The target is the bacterial transcriptional repressor SdpR: MNMDNDLIFKALADKSRRTLLDALCARNGQNLNELCEHLSMSRQAVMKHLHILEDANLVVVHWEGREKLHYLNPVPLQETFGRWIAKYERNRLLALDNLKNILEHDKSSSSPKKRK

The starting antibody Fv, numbered sequentially along its heavy (H:) and light (L:) chains: VH: QVQLVESGGGVVRPGRSLRLSCAASGFTLSDYDMNWVRQAPGKGLEWVAYIGYISGRKYYRDSVKGRFTISRDDSKNTLYLQMNSLRTEDTAVYYCARAQQVKGRNGDRPSGMDVWGLGTTVTVSS VL: DIVMTQSPLSLSVTPGEPASISCRSSQSLVNDYGNTLLDWYLQKPGHSPQLLIYLASNRASGVPDRFSGSGSGTEYTLKISRVEAEDVGVYYCMQDLGNSITFGQGTKLEIK

Here is the predicted structure of the unmutated complex.
């Protein structure tokens, strides 16, 4: 059971949190006031969403003087979805390899489009 | 040994420009938030400008916005303050100051100016 | 801007006795994350300022433990448990919460 994936899926299952991630993707290093400009909700509500994203390690923070700056961390996305994509691509590649073996055994003419 | 040394001060007439330099040694300037703080003769401390090391965000006191520009050159390990349209009220000793790195939630949090330069004197008079 | 008001502006202390300096802010210095953004600095005669206390109560490196900071909201205090001759100078509180950083007016400490 992959418990790490549950936090990431739960964090992504909210439109406001996806909006915050998109805003950080467009411009990293935003403070709370700047992130609030992207949503129609209270500062407290935006802070709760940011906390959820931080807990999922999708947002990392750096303090710079008085500012808490927020940064998109794509690593959990790459690991989670990259693993799933690789799993499905392996199965697809295996299926295509089986088909290729069948066609080459039958000596069927599989012609590339640019043969001439 | 950690050290900051300011230079570029002098006597100028109102409306003129000066560029202050602050050379850092014993540490890498680009790892720290930096400030300029000034002190008029016989007066208290007055913050002038700030530059963040991560984002490069710059903040200025209202009285110098549009006239002063803080910048740094990481290859020379040097902080700058470009002062344009100088006024008599800008007369002061100018210090550069390093903000310390202090551990906090989710990483280091700069707080407090732990290293100060010796100051350079700027006098604006007709 | 956040106004920082120090009291007293001048203080004369017998060596070995305690000293206390107050700093009042025009608004709370506690940010959205619970951090109290107040520092204390000492400027000895003829010297650059030096950090004493950061985040209201933390002593900077190399600062003797006779210095302590306390306070909450809008009221802050720097205490020296036993004043020594080397403590002479001007003490400043500073806030780092508002749109710009501001210092108090300073408190001059002298030996009686």
């Amino acid at each position: 059971m992959n418990m790490d994936n549950d936090l990431i899926f739960k964090a992504l299952a909210d439109k406001s949190r996806r909006t915050l991630l998109d805003a950080l993707c467009a411009r990293n290093g935003q403070n709370l006031n700047e992130l609030c400009e992207h949503l129609s909700m209270s500062r407290q509500a935006v802070m709760k969403h940011l906390h959820i994203l931080e807990d999922a390690n999708l947002v990392v923070v750096h303090w710079e003087g008085r500012e808490k700056l927020h940064y998109l961390n794509p690593v959990p996305l790459q690991e989670t979805f990259g693993r799933w994509i690789a799993k499905y691509e392996r199965n697809r590649l295996l299926a295509l390899d089986n088909l290729k073996n069948i066609l080459e055994h039958d000596k069927s003419s599989s012609s590339p489009k640019k043969r001439k | 040994q950690v050290q900051l040394v300011e230079s570029g001060g002098g006597v100028v007439r109102p409306g003129r420009s000066l560029r202050l330099s602050c050379a850092a040694s014993g540490f890498t300037l680009s790892d720290y938030d930096m400030n300029w703080v000034r002190q008029a003769p016989g007066k208290g401390l007055e913050w002038v400008a700030y530059i963040g090391y991560i984002s490069g965000r710059k903040y200025y006191r209202d009285s110098v916005k549009g006239r002063f520009t803080i910048s740094r050159d990481d290859s020379k390990n040097t902080l700058y303050l470009q002062m344009n349209s100088l006024r008599t009220e800008d007369t002061a000793v100018y210090y550069c100051a390093r903000a310390q790195q202090v551990k906090g939630r989710n990483g280091d949090r700069p707080s407090g100016m732990d290293v100060w330069g010796l100051g350079t004197t700027v006098t604006v008079s007709s | 801007d956040i106004v920082m008001t120090q009291s007293p502006l001048s203080l004369s202390v017998t060596p070995g006795e305690p000293a206390s300096i107050s700093c009042r802010s025009s608004q709370s210095l506690v940010n959205d994350y619970g951090n109290t953004l107040l520092d204390w600095y000492l400027q000895k005669p003829g010297h650059s300022p030096q950090l004493l206390i950061y985040l209201a109560s933390n002593r900077a490196s190399g600062v003797p433990d006779r210095f302590s900071g306390s306070g909450s909201g809008t009221e802050y205090t720097l205490k020296i448990s036993r004043v020594e001759a080397e403590d002479v100078g001007v003490y400043y509180c500073m806030q780092d919460l508002g749109n710009s950083i501001t210092f108090g007016q300073g408190t001059k400490l002298e030996i009686k």

Every structure and binding outcome here is a computational prediction rather than a measurement.

## Mutant 1: L:Y33H + L:L37M

In CDR-L1, L:Y33 rests against target residues M47, W63 and K68, while L:L37 makes no steady contact. Does this mutant bind less or more avidly than the starting design?

Prediction: Far less avidly, so the starting design remains the current lead. No reliable bound arrangement emerges. Histidine may cover this patch less well than tyrosine, though either edit could be responsible.

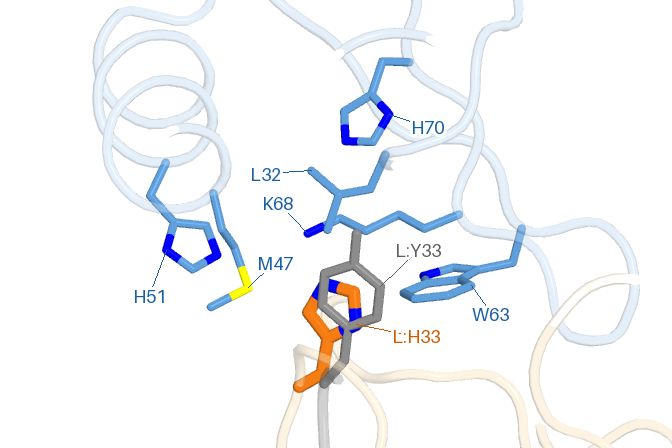
L:Y33H near target M47, W63 and K68, with the old side chain gray, the new one orange and the target's residues blue. Each close-up shows one of several predicted models, with close polar atoms joined by dashes; the description keeps to bonds found in a majority of the models.

## Mutant 2: H:R109P

H:R109 in CDR-H3 lies against target W63. Would proline hurt the binder's grip?

Prediction: No, it would improve it, and H:R109P is carried forward. Proline keeps the W63 contact. Elsewhere, H:R57 gains a salt bridge to target E67, and H:N106 leaves target V61. Proline probably stiffens the loop while offering the tryptophan a nonpolar surface.

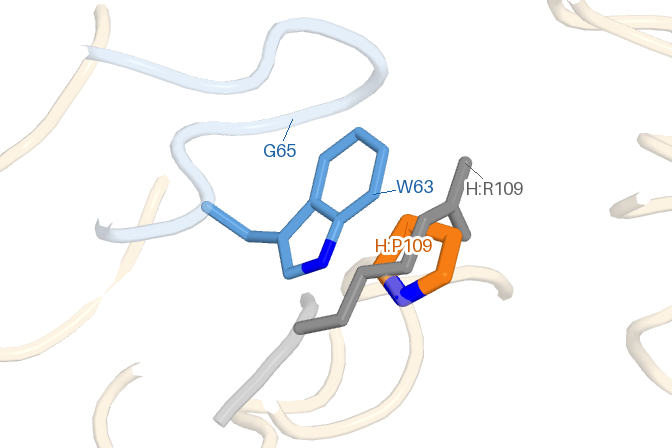
H:R109P beside target W63 and G65, with the old binder laid onto the new pose.

## Mutant 3: L:D32S + L:D96T

L:D32 in CDR-L1 forms a salt bridge with target R43 and touches M47. L:D96 in CDR-L3 grazes target R66. Does this mutant show enhanced affinity over the current lead?

Prediction: No, greatly diminished. The binder cannot be placed with confidence. Both edits remove a negative charge near a target arginine, so lost electrostatic attraction is a likely cause.

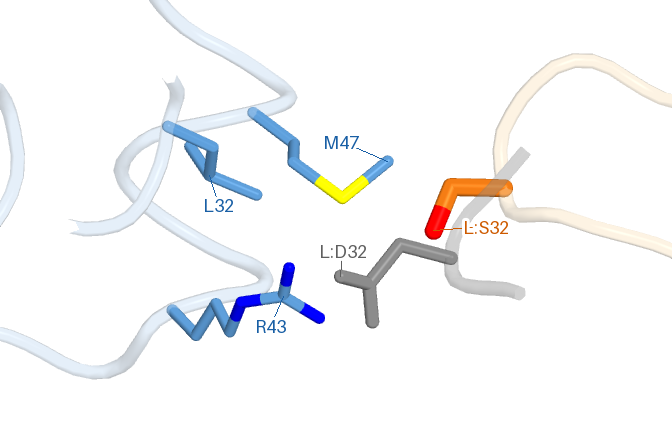
L:D32S near target L32, R43 and M47.

## Mutant 4: H:D33R + H:Y59P

H:D33 in CDR-H1 sits against target E64, despite their like charges, and hydrogen-bonds to the G65 backbone. H:Y59 in CDR-H2 touches and hydrogen-bonds to target E67. Is binding worse or better with these edits?

Prediction: Far worse. No dependable complex appears. Although arginine could complement E64, it may be too bulky here, and proline removes the tyrosine's hydroxyl and may distort the backbone.

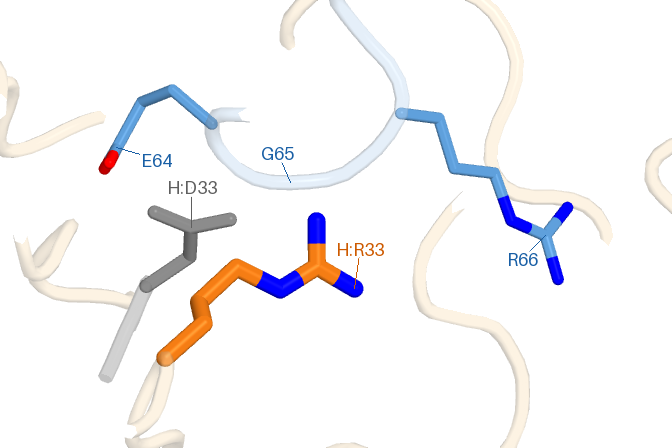
H:D33R near target E64, G65 and R66.

## Mutant 5: H:R57G + L:Y33R

H:R57 in CDR-H2 forms salt bridges with target E34 and E67 and hydrogen-bonds to the G29 backbone, close to the like-charged R27. L:Y33 covers target M47, W63 and K68. How does this mutant's affinity compare with the current lead's?

Prediction: It falls far short. Its position on the target is uncertain. Glycine cannot form those salt bridges, and the new arginine puts positive charge near K68, so both edits plausibly hurt.

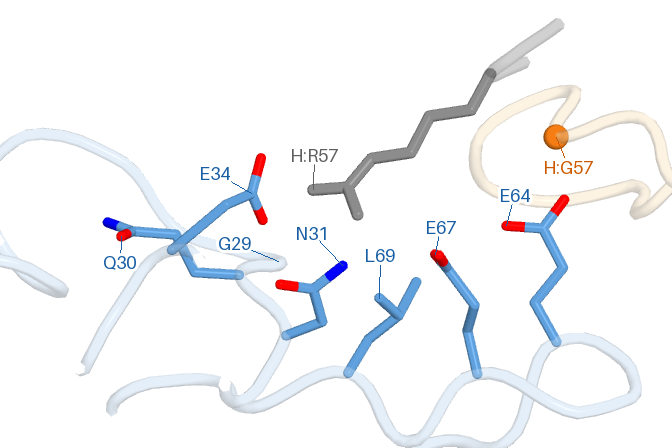
H:R57G near target G29, E34, E67 and L69.

## Mutant 6: H:A99L + H:Q101K

Neither H:A99 nor H:Q101, both in CDR-H3, touches the target consistently. Does this mutant gain or lose affinity?

Prediction: It gains affinity, and both edits join H:R109P in the current lead. H:L99 only brushes target G65, and H:K101 has no steady partner, so the contacts do not explain the gain.

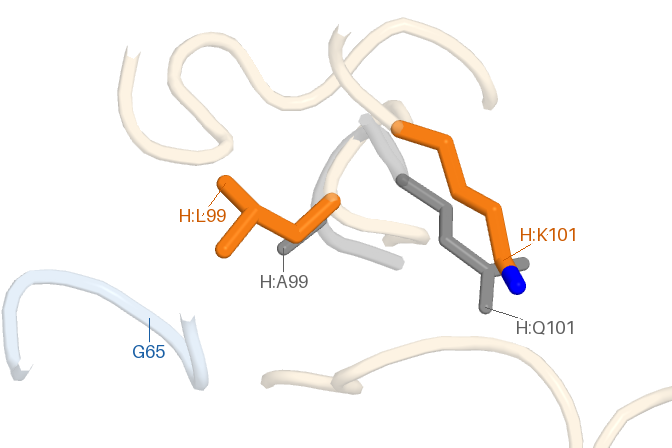
H:A99L + H:Q101K with target G65.

## Mutant 7: H:L99F + L:L97V

H:L99 just reaches target G65, and the backbone of L:L97 in CDR-L3 hydrogen-bonds to target R66. Does this mutant bind less or more avidly than the current lead?

Prediction: Less avidly. Neither new residue keeps a steady contact. Since valine has the same backbone groups as leucine, the lost hydrogen bond suggests a shift in the loop.

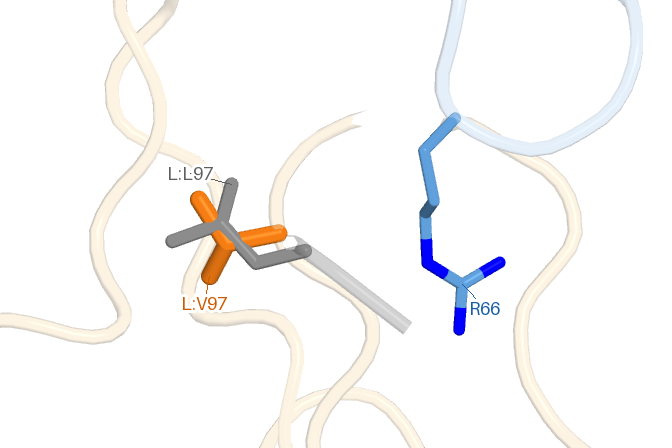
L:L97V near target R66.

## Mutant 8: L:D32N + L:L97G

L:D32 pairs with target R43 and now rests on target L32 as well as M47. The L:L97 backbone bonds to target R66. Would these edits hurt the binder's grip?

Prediction: Yes, they would weaken binding. Asparagine preserves the packing but loses the salt bridge, and glycine loses the R66 bond. Charge may therefore matter at L:D32, though the two losses cannot be separated.

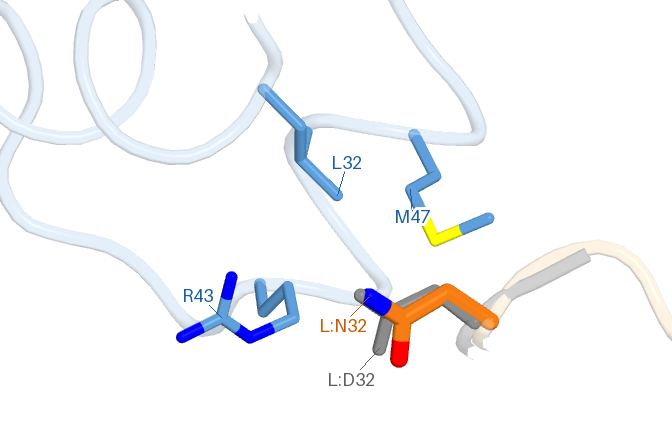
L:D32N near target L32, R43 and M47.

## Mutant 9: L:S100Q

L:S100 in CDR-L3 makes only glancing contact with target R66. Does glutamine enhance affinity over the current lead?

Prediction: No, affinity is comparable, and the edit is not kept. Glutamine has no steady target contact, while the H:D108 backbone gains a hydrogen bond to target W63. The serine side chain seems to contribute little.

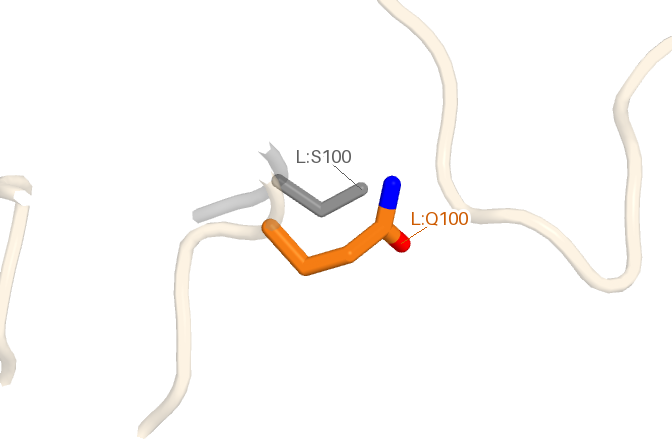
L:S100Q, with no target residue close enough to be drawn.

## Mutant 10: L:Y33P

Here L:Y33, which lies against target M47, W63 and K68, changes alone. Is binding worse or better with proline?

Prediction: Far worse. This single edit leaves the binder without a reliable placement. Losing the aromatic ring is a likely reason, although proline may also bend CDR-L1 out of shape.

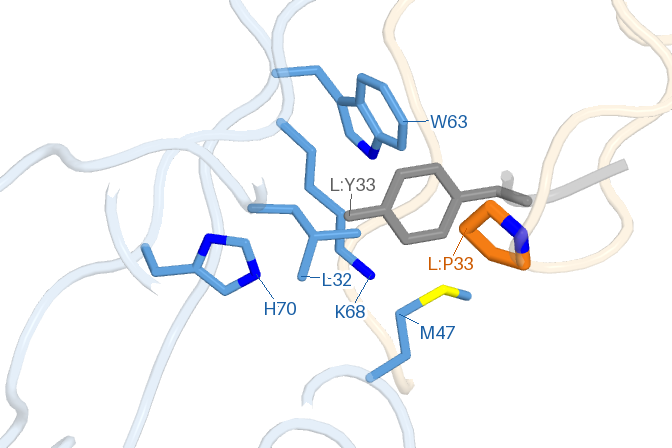
L:Y33P near target M47, W63 and K68.

## Mutant 11: L:L97F + L:G98L

Both L:L97 and L:G98 hydrogen-bond to target R66 through their backbones. How does this mutant compare with the current lead in affinity?

Prediction: It falls short. Both bonds disappear: L:F97 makes no steady contact, and L:L98 only skims R66. Larger side chains may disturb the turn that presents this backbone to the arginine.

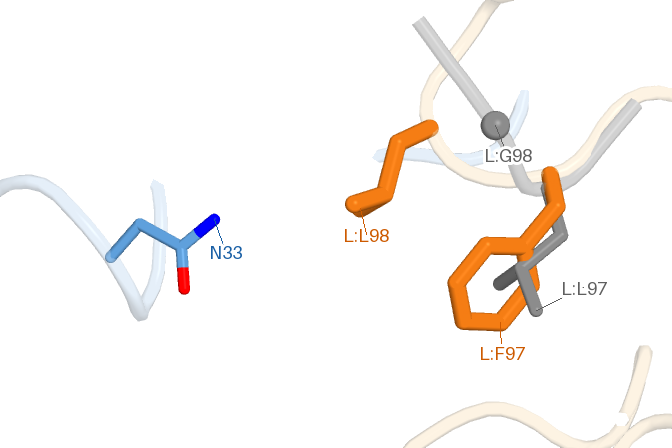
L:L97F + L:G98L near target N33, with the old binder laid onto the new pose.

## Mutant 12: H:Y50H + L:Y33N

H:Y50 in CDR-H2 presses on target G65 and hydrogen-bonds to its backbone. L:Y33 meets target M47, W63 and K68. Does replacing both tyrosines gain or lose affinity?

Prediction: It loses a great deal. No trustworthy complex forms in the model. The smaller polar replacements probably cannot span the same gaps or bury as much surface.

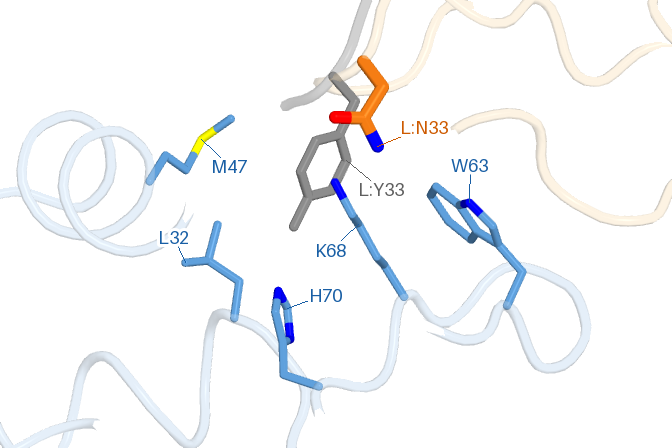
L:Y33N near target M47, W63 and K68.

## Mutant 13: H:P109I + H:P110Q

These two CDR-H3 prolines sit against target W63, and H:P110 also touches G65. Does this mutant bind less or more avidly than the current lead?

Prediction: Less avidly. H:I109 still touches W63, while H:Q110 leaves it but adds a backbone hydrogen bond to G65. L:L37 gains contact with target R66, but H:Y50 loses its hold on G65 and H:I54 its packing against target E64. A looser CDR-H3 may unsettle the neighboring CDR-H2.

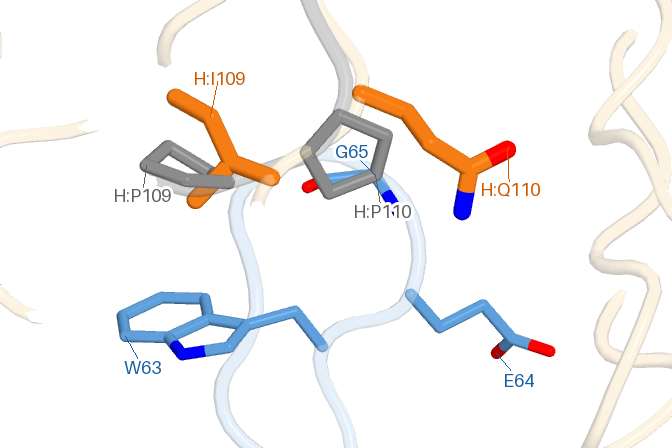
H:P109I + H:P110Q near target W63, E64 and G65.

## Mutant 14: H:P110L + L:Y33L

H:P110 contacts target W63 and G65, and L:Y33 contacts target M47, W63 and K68. Would leucine at both positions hurt the binder's grip?

Prediction: Yes, it would weaken binding severely. The bound arrangement becomes uncertain, as with each earlier replacement of L:Y33. That pattern suggests a hydrophobic side chain alone cannot stand in for this tyrosine.

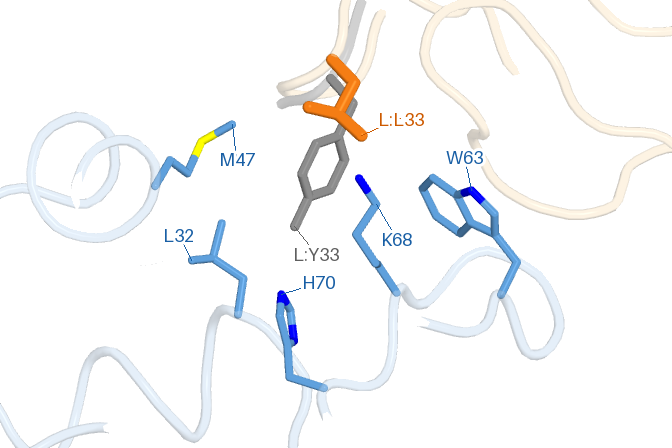
L:Y33L near target M47, W63 and K68, with the mutant laid onto the earlier design's pose.

## Mutant 15: H:D33N + L:G98A

H:D33 lies against target E64 and hydrogen-bonds to the G65 backbone, while the L:G98 backbone bonds to target R66. Do these edits enhance affinity over the current lead?

Prediction: No, it is sharply diminished. H:N33 still touches E64 but loses the G65 bond, L:A98 scarcely reaches R66, and H:Y50 no longer rests on G65. These losses apparently outweigh any relief of charge repulsion.

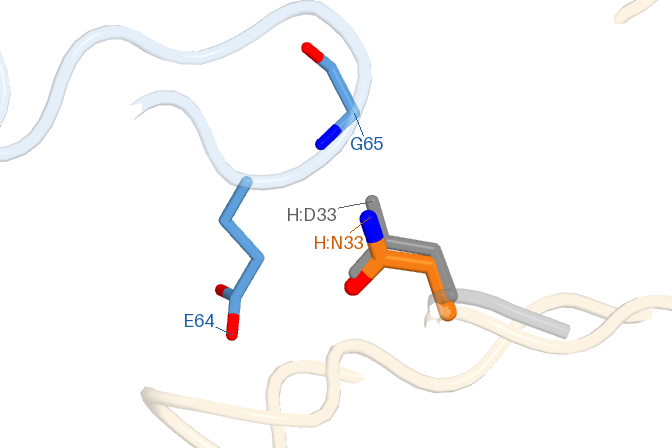
H:D33N near target E64 and G65.

## Mutant 16: H:Y53I + H:D108R

The backbone of H:Y53 in CDR-H2 hydrogen-bonds to target E64, and H:D108 in CDR-H3 lightly touches target W63. Is binding worse or better with these edits?

Prediction: Worse. Both local contacts survive, but H:R57 loses its salt bridge to target E67. The contacts at the edited positions offer no clear explanation.

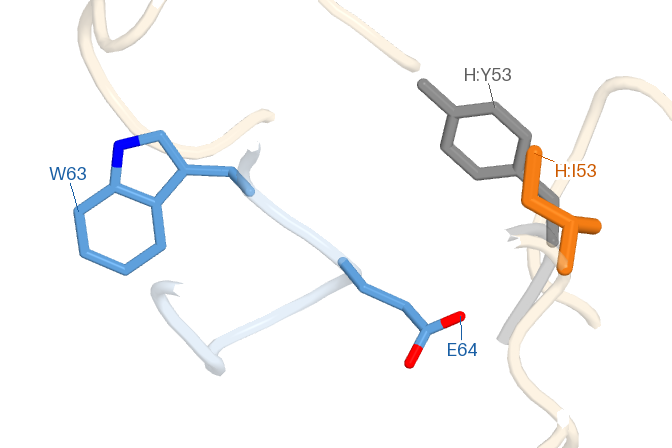
H:Y53I near target W63 and E64.

## Mutant 17: H:P110L + H:G112V

In CDR-H3, H:P110 rests on target W63 and G65, while H:G112 has no steady contact. How does this mutant's affinity compare with the current lead's?

Prediction: It outperforms the current lead, and both edits are kept. H:L110 lies against target W63 and R66, and H:V112 grazes R66. H:K101 now hydrogen-bonds to the W63 backbone, H:D108 settles against W63, and H:R57 reaches target L69. Lost are the H:I54 packing against E64, the H:R57 salt bridge to E67 and the L:G98 bond to R66.

Fuller packing around W63 and R66 probably outweighs these losses, though neither edit can be credited alone. Since H:P110L is tolerated here, L:Y33L is the likelier cause of the decline in mutant 14.

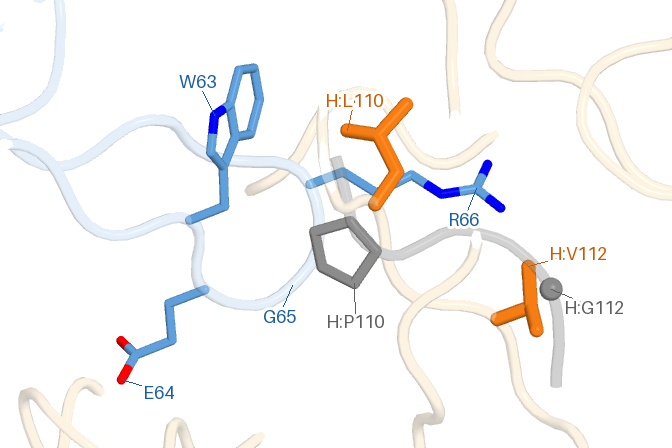
H:P110L + H:G112V near target W63, G65 and R66.

## What SdpR wants from a binder

The best design overall, predicted to bind far better than the start, carries H:A99L + H:Q101K + H:R109P + H:P110L + H:G112V: VH: QVQLVESGGGVVRPGRSLRLSCAASGFTLSDYDMNWVRQAPGKGLEWVAYIGYISGRKYYRDSVKGRFTISRDDSKNTLYLQMNSLRTEDTAVYYCARLQKVKGRNGDPLSVMDVWGLGTTVTVSS VL: DIVMTQSPLSLSVTPGEPASISCRSSQSLVNDYGNTLLDWYLQKPGHSPQLLIYLASNRASGVPDRFSGSGSGTEYTLKISRVEAEDVGVYYCMQDLGNSITFGQGTKLEIK

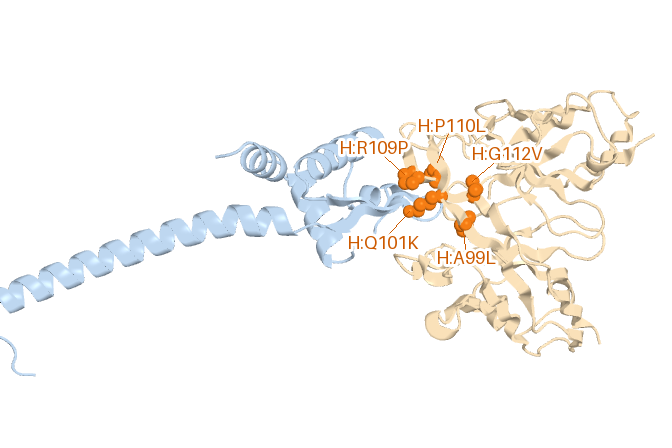
The whole final complex, with the target pale blue, the binder pale orange and the side chains that differ from the start as orange spheres.

The predictions favor a binder that surrounds the target's turn from W63 to E67. Every retained edit lies in CDR-H3, where nonpolar H:P109 and H:L110 meet W63, accompanied by H:L99, H:K101 and H:V112. Only the proline's benefit is seen in isolation.

Around that loop, they favor keeping aromatic L:Y33 against target M47, W63 and K68, acidic L:D32 beside R43, and acidic L:D39 and L:D96, which both form salt bridges with R66 in the final model. On the heavy chain, H:D33 and H:Y50 hydrogen-bond to the target's G65 backbone, the backbone from H:Y53 to H:S55 holds E64, basic H:R57 pairs with E34, and H:Y59 bonds to E67.

The predictions disfavor replacing L:Y33, neutralizing the acids that face target arginines, changing L:L97 or L:G98, and disturbing the hydrogen bonds to G65. Most of these warnings rest on paired edits, so the blame assigned to any one position remains an inference.